# Substitutions in a helical minibinder against a TetR-type protein

The starting design is a 65-residue minibinder, modelled with two helices against an HTH TetR-type domain-containing protein from Bacillaceae.

Target sequence: MARKRAFTEEELLDTAEQLIIEQGYSSFHLKKLAEHLASGARSTIYQYFANKEEIAAACMKRAMVRTVAKAEQVDEQEPLNALRDLLRMYMQEADLHAILGDVRKIDVSQSEKAAELVREVMGMHETLSDQLSRIFQQAQNEGVVRRDIPFVILASLFFQLINTPNVMQLPSEEWADYLFNIWYEGSGKK

Starting binder sequence: MARRRRGRRPFAIILHIPFLKKELKELKEDDDDDDDDDDDEIELIEAMIEYLEELLEEEDAEDRQ

The predicted pose of the binder on its target:
Amino acid sequence: MARKRAFTEEELLDTAEQLIIEQGYSSFHLKKLAEHLASGARSTIYQYFANKEEIAAACMKRAMVRTVAKAEQVDEQEPLNALRDLLRMYMQEADLHAILGDVRKIDVSQSEKAAELVREVMGMHETLSDQLSRIFQQAQNEGVVRRDIPFVILASLFFQLINTPNVMQLPSEEWADYLFNIWYEGSGKK
Amino acid sequence: MARRRRGRRPFAIILHIPFLKKELKELKEDDDDDDDDDDDEIELIEAMIEYLEELLEEEDAEDRQ
Repeated sequence: MARKRAFTEEELLDTAEQLIIEQGYSSFHLKKLAEHLASGARSTIYQYFANKEEIAAACMKRAMVRTVAKAEQVDEQEPLNALRDLLRMYMQEADLHAILGDVRKIDVSQSEKAAELVREVMGMHETLSDQLSRIFQQAQNEGVVRRDIPFVILASLFFQLINTPNVMQLPSEEWADYLFNIWYEGSGKK
Repeated sequence: MARRRRGRRPFAIILHIPFLKKELKELKEDDDDDDDDDDDEIELIEAMIEYLEELLEEEDAEDRQ
């Protein structure tokens, strides 16, 4: 039979992704990656990628493709439900989305492949941002968000919900629903 | 500890800035109504973008240390 490599590209990216999630991009190094894969793993890593920058960028592209695919499933014609569903999605995969925030730290000066991957990741950030713009504009046009507070302040608080850690370790949908309800209905009595 | 410290903060900021830039562009294109409230909102958005861009630069500088 054909000779198999010690691990596949997908197995490499799975391991790298987990290391970046657990330790952050700044602490990610090929030595640690090889230690978590297999004895003698460095030669096999180099068969897939030239350096850690390419590996991290590939991880982030894979994560972003998955995120965009899920975000495209929301019904933008129901803007409040769409915002709630997006918040649930971001909370369910908070650790994955945290590594996407590190994309700007990747030094692409020595790799055209890493530079291309980073550009793709940044373009998909704009895709997600454009989606939120459409949904908020739809909500404003439908009159379902209050007009006595500047629109940009309401939206800015929603962006902070995405950044809110689930310190209570609640099920992520329950946590997201609490945050969304507070954001939409405010702190008043019901 | 490092994985909990604001890993998601840059992600939210990276989404937020283009959102604000699009809103700013649309407000400037609709500003033929001579509405003073639009001017105040434009100034607020410009300040928010500047602040968020500074936060990203601070995050990048802190990680290099």

The binder's first helix makes most of the contacts, laying F11, L15 and F19 along a largely hydrophobic surface that includes target Y90, L128, L132, F136 and F159. Its second helix brings L44, I45 and M48 against target V152, and D60 to target R104.

Every structure and binding outcome here comes from computation, not experiment. Each variant is built on and compared with the current lead, initially the starting design, and substitutions always refer to the binder.

## 1. H16->A + E23->Y + E26->M

Binder H16 hydrogen-bonds to target S156 and rests against F159, while E23 lies on target F151 and E26 grazes target Q137. Predicted binding by this variant trails that of the current lead. Alanine keeps the F159 contact but loses S156, and the other two positions gain no partners. The missing hydrogen bond may contribute.

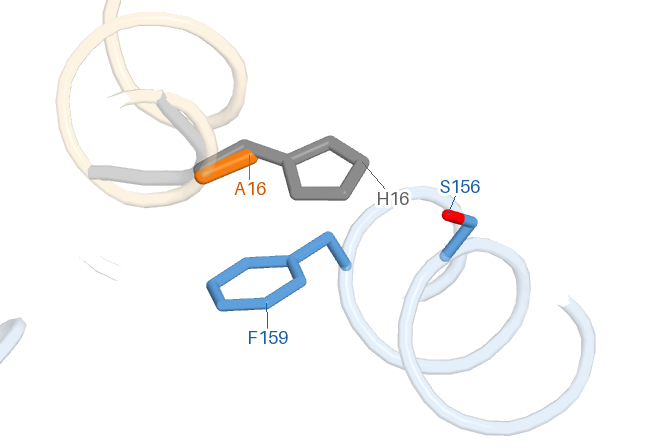
H16->A beside target S156 and F159, with the old side chain gray, the new one orange and target residues blue. Only one of the repeated predictions is pictured each time, with dashes for its possible hydrogen bonds; only those that persist from model to model count as bonds in the text.

## 2. G7->L + F19->W + D60->S

Binder G7 skims target A98 and G101, F19 nestles among target L132, F136, F151 and F159, and D60 forms a salt bridge with target R104. These substitutions make predicted binding weaker. Leucine finds no steady partner, tryptophan trades target L132 for V152, and serine gives up the salt bridge. Binder P18, E23 and L44 also lose contacts, perhaps because the larger ring shifts the fit.

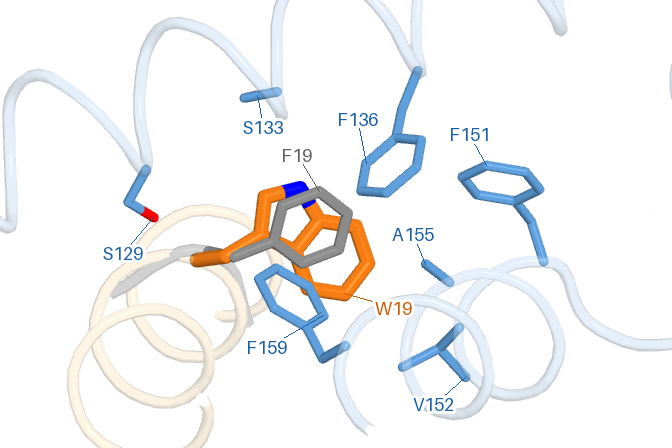
F19->W among target F136, F151, V152 and F159.

## 3. F11->L + L15->Y

Binder F11 sits against target Y90, H97, L100 and H125, and L15 against target H125, L128 and F159. In the modelled complex, this pair reduces affinity. The binder cannot be placed reliably, so new contacts are unknown. Removing one ring and adding a bulkier, more polar one nearby may spoil the hydrophobic fit.

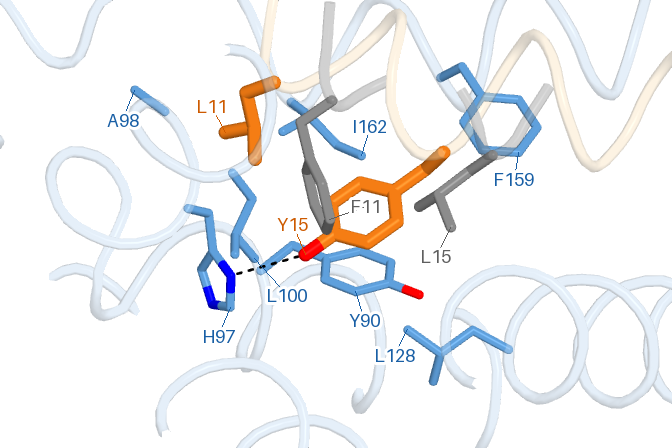
F11->L + L15->Y near target Y90, H97, L100 and F159.

## 4. L15->N + F19->N

Binder L15 and F19 cover neighbouring hydrophobic patches and both touch target F159. Computed binding falls far behind that of the current lead, and no dependable pose emerges. Asparagine is small and polar, so it probably pays for shedding water without replacing the nonpolar contact.

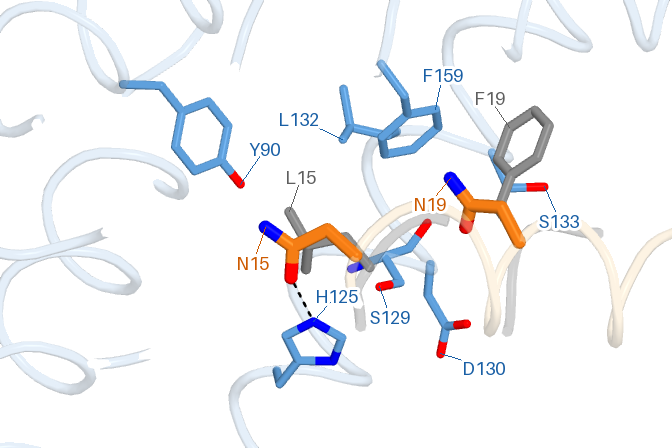
L15->N + F19->N near target Y90, L132 and F159.

## 5. R4->K + R8->Q + P10->K

Binder R4 has no steady partner, and P10 rests on target G101. R8 lies against target A94 and A98 and hydrogen-bonds to the backbone of target I162 and T164. The substitutions make predicted binding stronger, and this variant becomes the current lead.

K4 touches target I21 and forms a salt bridge with D95. K10 pairs with target D102 and hydrogen-bonds to the G101 backbone, despite the like charge of target K105 nearby. Q8 keeps the alanine contacts but drops the hydrogen bonds. Charge pairing is a plausible source of the gain, though no substitution is tested alone.

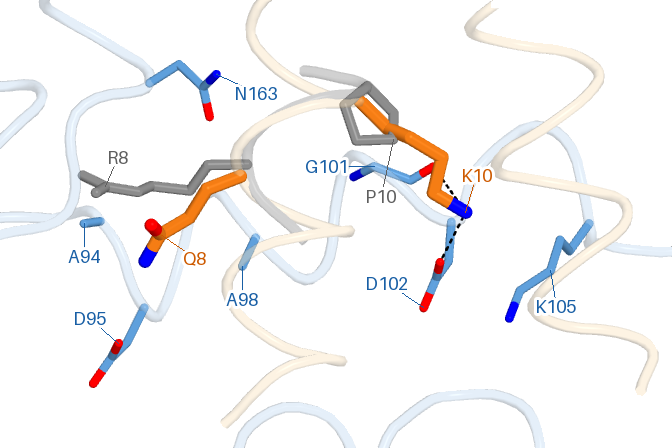
R8->Q + P10->K beside target A94, A98, G101 and D102.

## 6. H16->F + L44->M + D60->W

Binder H16 hydrogen-bonds to target S156, L44 touches target V152 and I153, and D60 pairs with target R104. The variant is predicted to reduce affinity sharply. Its placement is uncertain, but neither new aromatic side chain can reproduce the polar interaction it replaces, which may explain the loss.

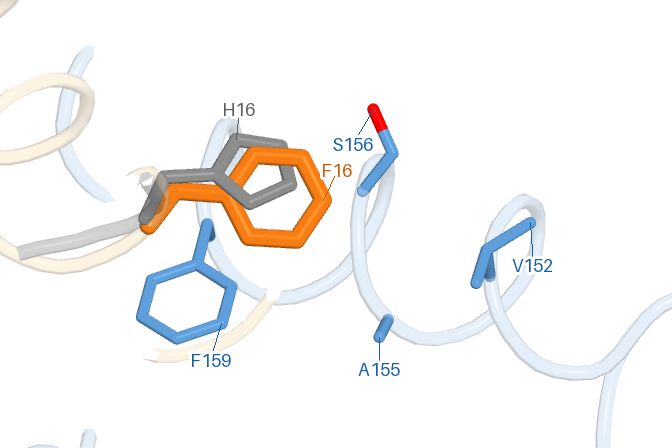
H16->F near target V152, S156 and F159.

## 7. G7->D + H16->N + E57->D

Binder G7 lies close to target A98 and G101, H16 meets target S156 and F159, and E57 brushes target R104. Modelled binding trails the current lead by a wide margin. There is no trustworthy pose, and the modest original contacts do not explain so large a drop.

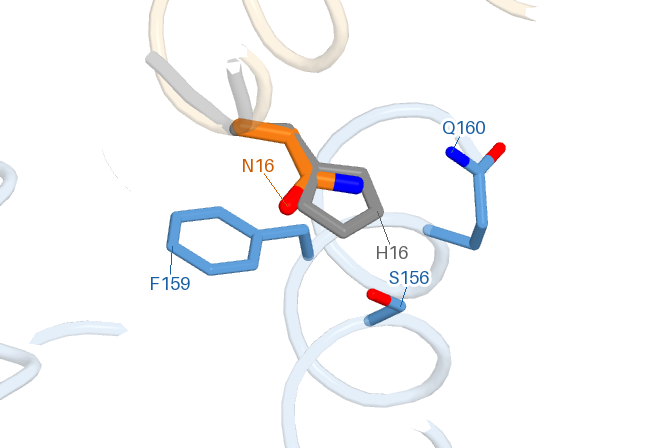
H16->N near target S156, F159 and Q160.

## 8. R5->Y + R9->I + L15->Y

Binder R5 grazes target N163, P165 and V167, and R9 makes a backbone hydrogen bond to N163. L15 now sits among target Y90, L128, L132 and F159. These substitutions make predicted binding much weaker and leave the pose unresolved. Tyrosine at 15 again accompanies a loss, suggesting that it is too bulky or polar there.

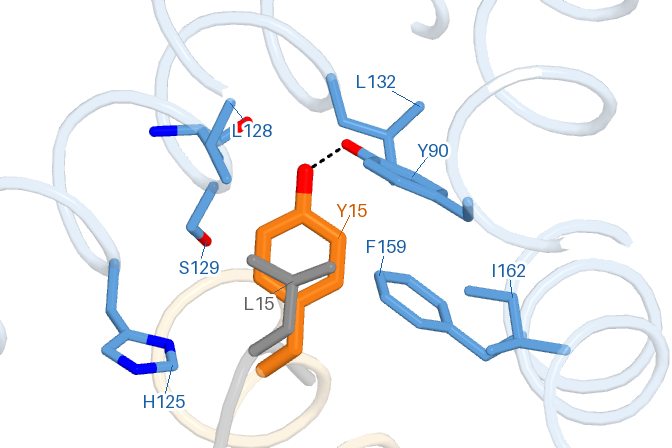
L15->Y among target Y90, L128, L132 and F159.

## 9. R9->I + D60->Q

Binder R9 contacts target N163, and D60 holds its salt bridge with target R104. For the modelled complex, this is an affinity-reducing change. Isoleucine still touches N163, but the backbone hydrogen bond goes, and neutral glutamine merely leans on R104. Binder L15 also shifts from target L132 toward H125. The lost charge pair is a reasonable suspect, as with serine at 60.

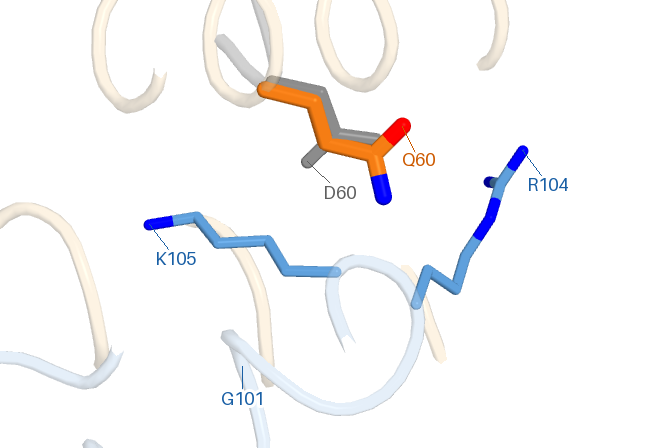
D60->Q beside target G101, R104 and K105.

## 10. L15->F + F19->H + L44->I

Binder L15 and F19 share target L132 and F159, while L44 lies on target V152 and I153. Predicted binding falls far short of the current lead's, with no reliable placement. Phenylalanine may crowd the leucine site, and histidine may be too polar for its aromatic neighbours.

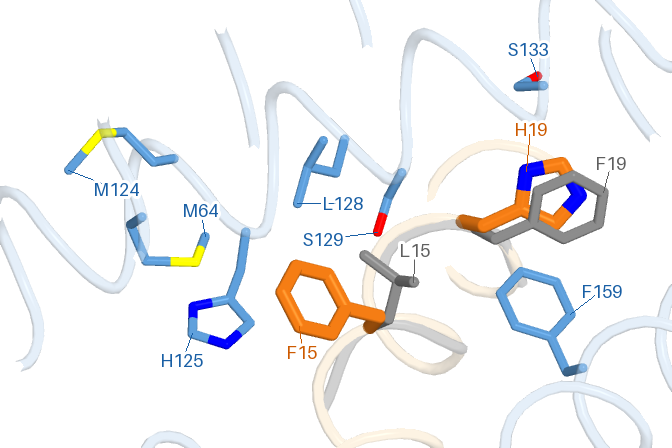
L15->F + F19->H, laid onto the earlier design's pose, near target H125, L128 and F159.

## 11. A12->R + H16->E

Binder A12 only just reaches target F159, I162 and N163, and H16 contacts target S156 and F159. The pair makes computed binding stronger and joins the current lead. Arginine lies against F159 and hydrogen-bonds to N163, while glutamate preserves the S156 hydrogen bond. Binder R9 loses its bond to N163. Arginine's reach probably helps, and opposite charges one turn apart could also steady the helix.

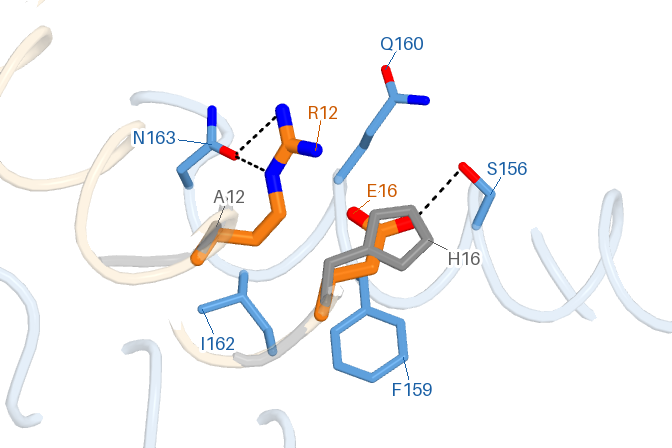
A12->R + H16->E beside target S156, F159, I162 and N163.

## 12. P18->G + E26->Q

In the current lead, binder P18 touches target E126 and E26 hydrogen-bonds to target Q137. Predicted binding by this variant surpasses that of the current lead, which it replaces. The local contacts do not explain this, since glycine only grazes target S129 and glutamine only grazes Q137. Farther away, binder R3 gains a hydrogen bond to the target Q23 backbone, and Q8 bonds to target D95 and the A94 backbone. Removing proline may let the helix settle differently.

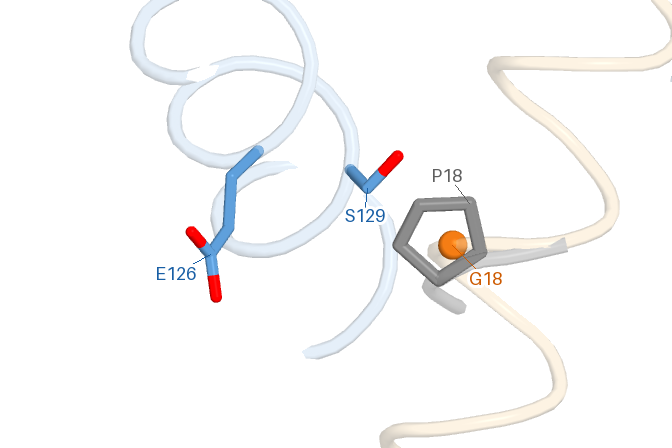
P18->G near target E126 and S129.

## 13. E16->I + F19->M + K22->H

Binder E16 now simply rests on target F159, F19 occupies its hydrophobic pocket, and K22 forms a salt bridge with target D130. The change is predicted to reduce affinity. Isoleucine touches target S156 and F159, methionine loses F159 and S133 while gaining S129, and histidine offers D130 only a hydrogen bond. Losing the ring or the charge could account for the decline.

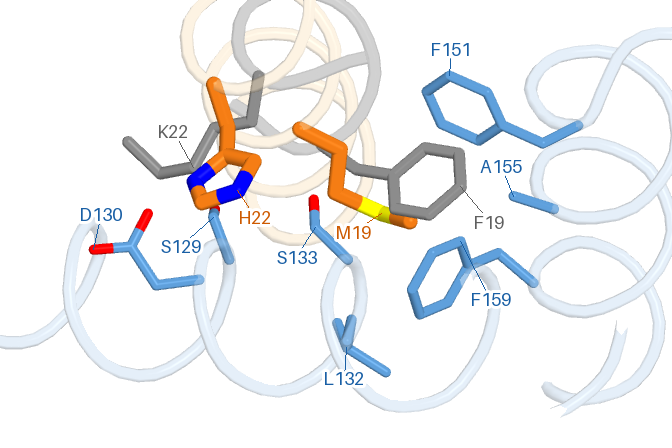
F19->M + K22->H beside target D130, L132, F151 and F159.

## 14. E16->S + L44->A

Binder E16 touches target F159, and L44 touches target V152. These substitutions make modelled binding weaker. Serine retains its contact, but alanine no longer reaches the target steadily, so lost hydrophobic coverage is the more visible explanation.

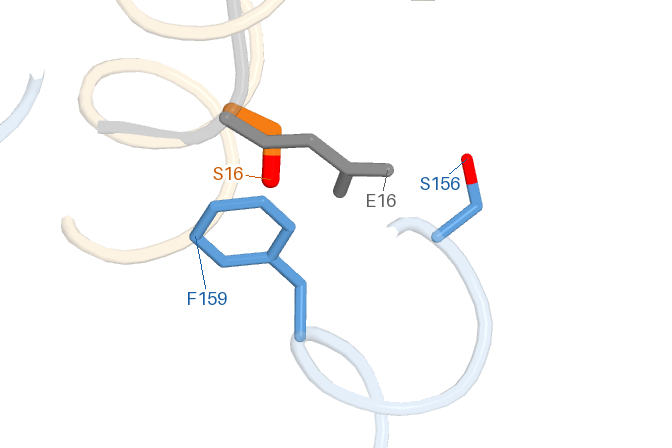
E16->S beside target S156 and F159.

## 15. L15->N + K22->R

Binder L15 lies among target Y90, L128, L132 and F159, and K22 pairs with target D130. Predicted binding trails the current lead badly. Arginine keeps the salt bridge, whereas asparagine exchanges the hydrophobic contacts for a hydrogen bond to target H125. Binder R3 and Q8 also lose contacts. The poorly filled leucine site is the likeliest cause.

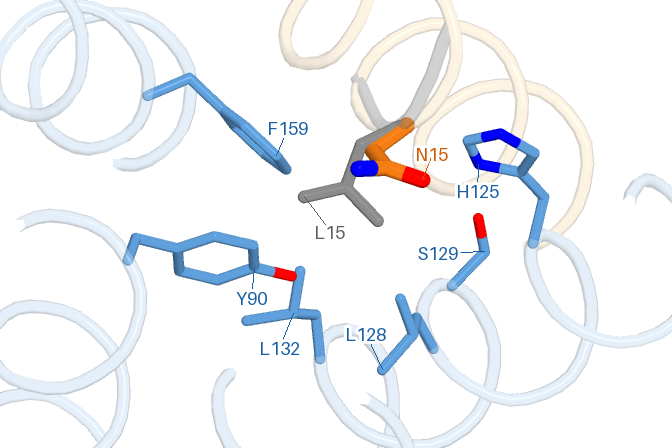
L15->N among target Y90, H125, L128 and F159.

## The final design and what the target favors

The best design is variant 12, predicted to bind far better than the start and with a confidently modelled interface. It carries R4->K + R8->Q + P10->K + A12->R + H16->E + P18->G + E26->Q.

Final binder sequence: MARKRRGQRKFRIILEIGFLKKELKQLKEDDDDDDDDDDDEIELIEAMIEYLEELLEEEDAEDRQ

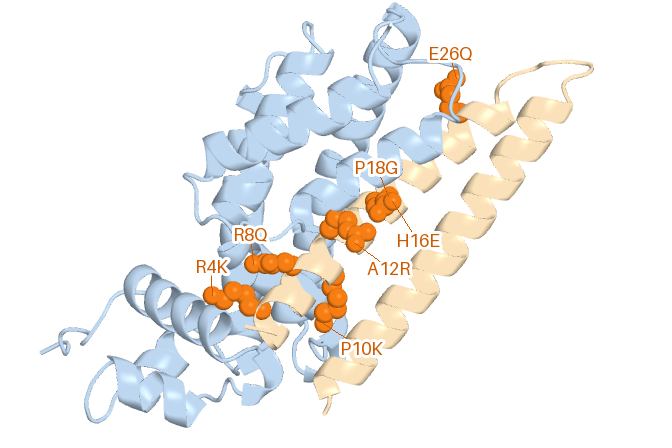
The final complex, with the target pale blue, the binder pale orange and side chains that differ from the start as orange spheres.

The predictions favor a hydrophobic core of binder F11, L15 and F19, with aromatic rings at 11 and 19 and an aliphatic side chain between them. L44, I45 and M48 add cover over target V152.

Around that core, they favor complementary charges: binder K4, K10 and K22 opposite target D95, D102 and D130, and binder E57 and D60 opposite target R104. Binder Q8 supplies hydrogen bonds, and the long R12 reaches target F159 and N163. Glutamate at 16 and glycine at 18 are accommodated, though their separate contributions remain unclear.

The predictions argue against polar or aromatic replacements for L15, exchanging F19, shortening L44 and neutralizing D60. Because every variant combines substitutions, these preferences are inferred from patterns rather than established one position at a time.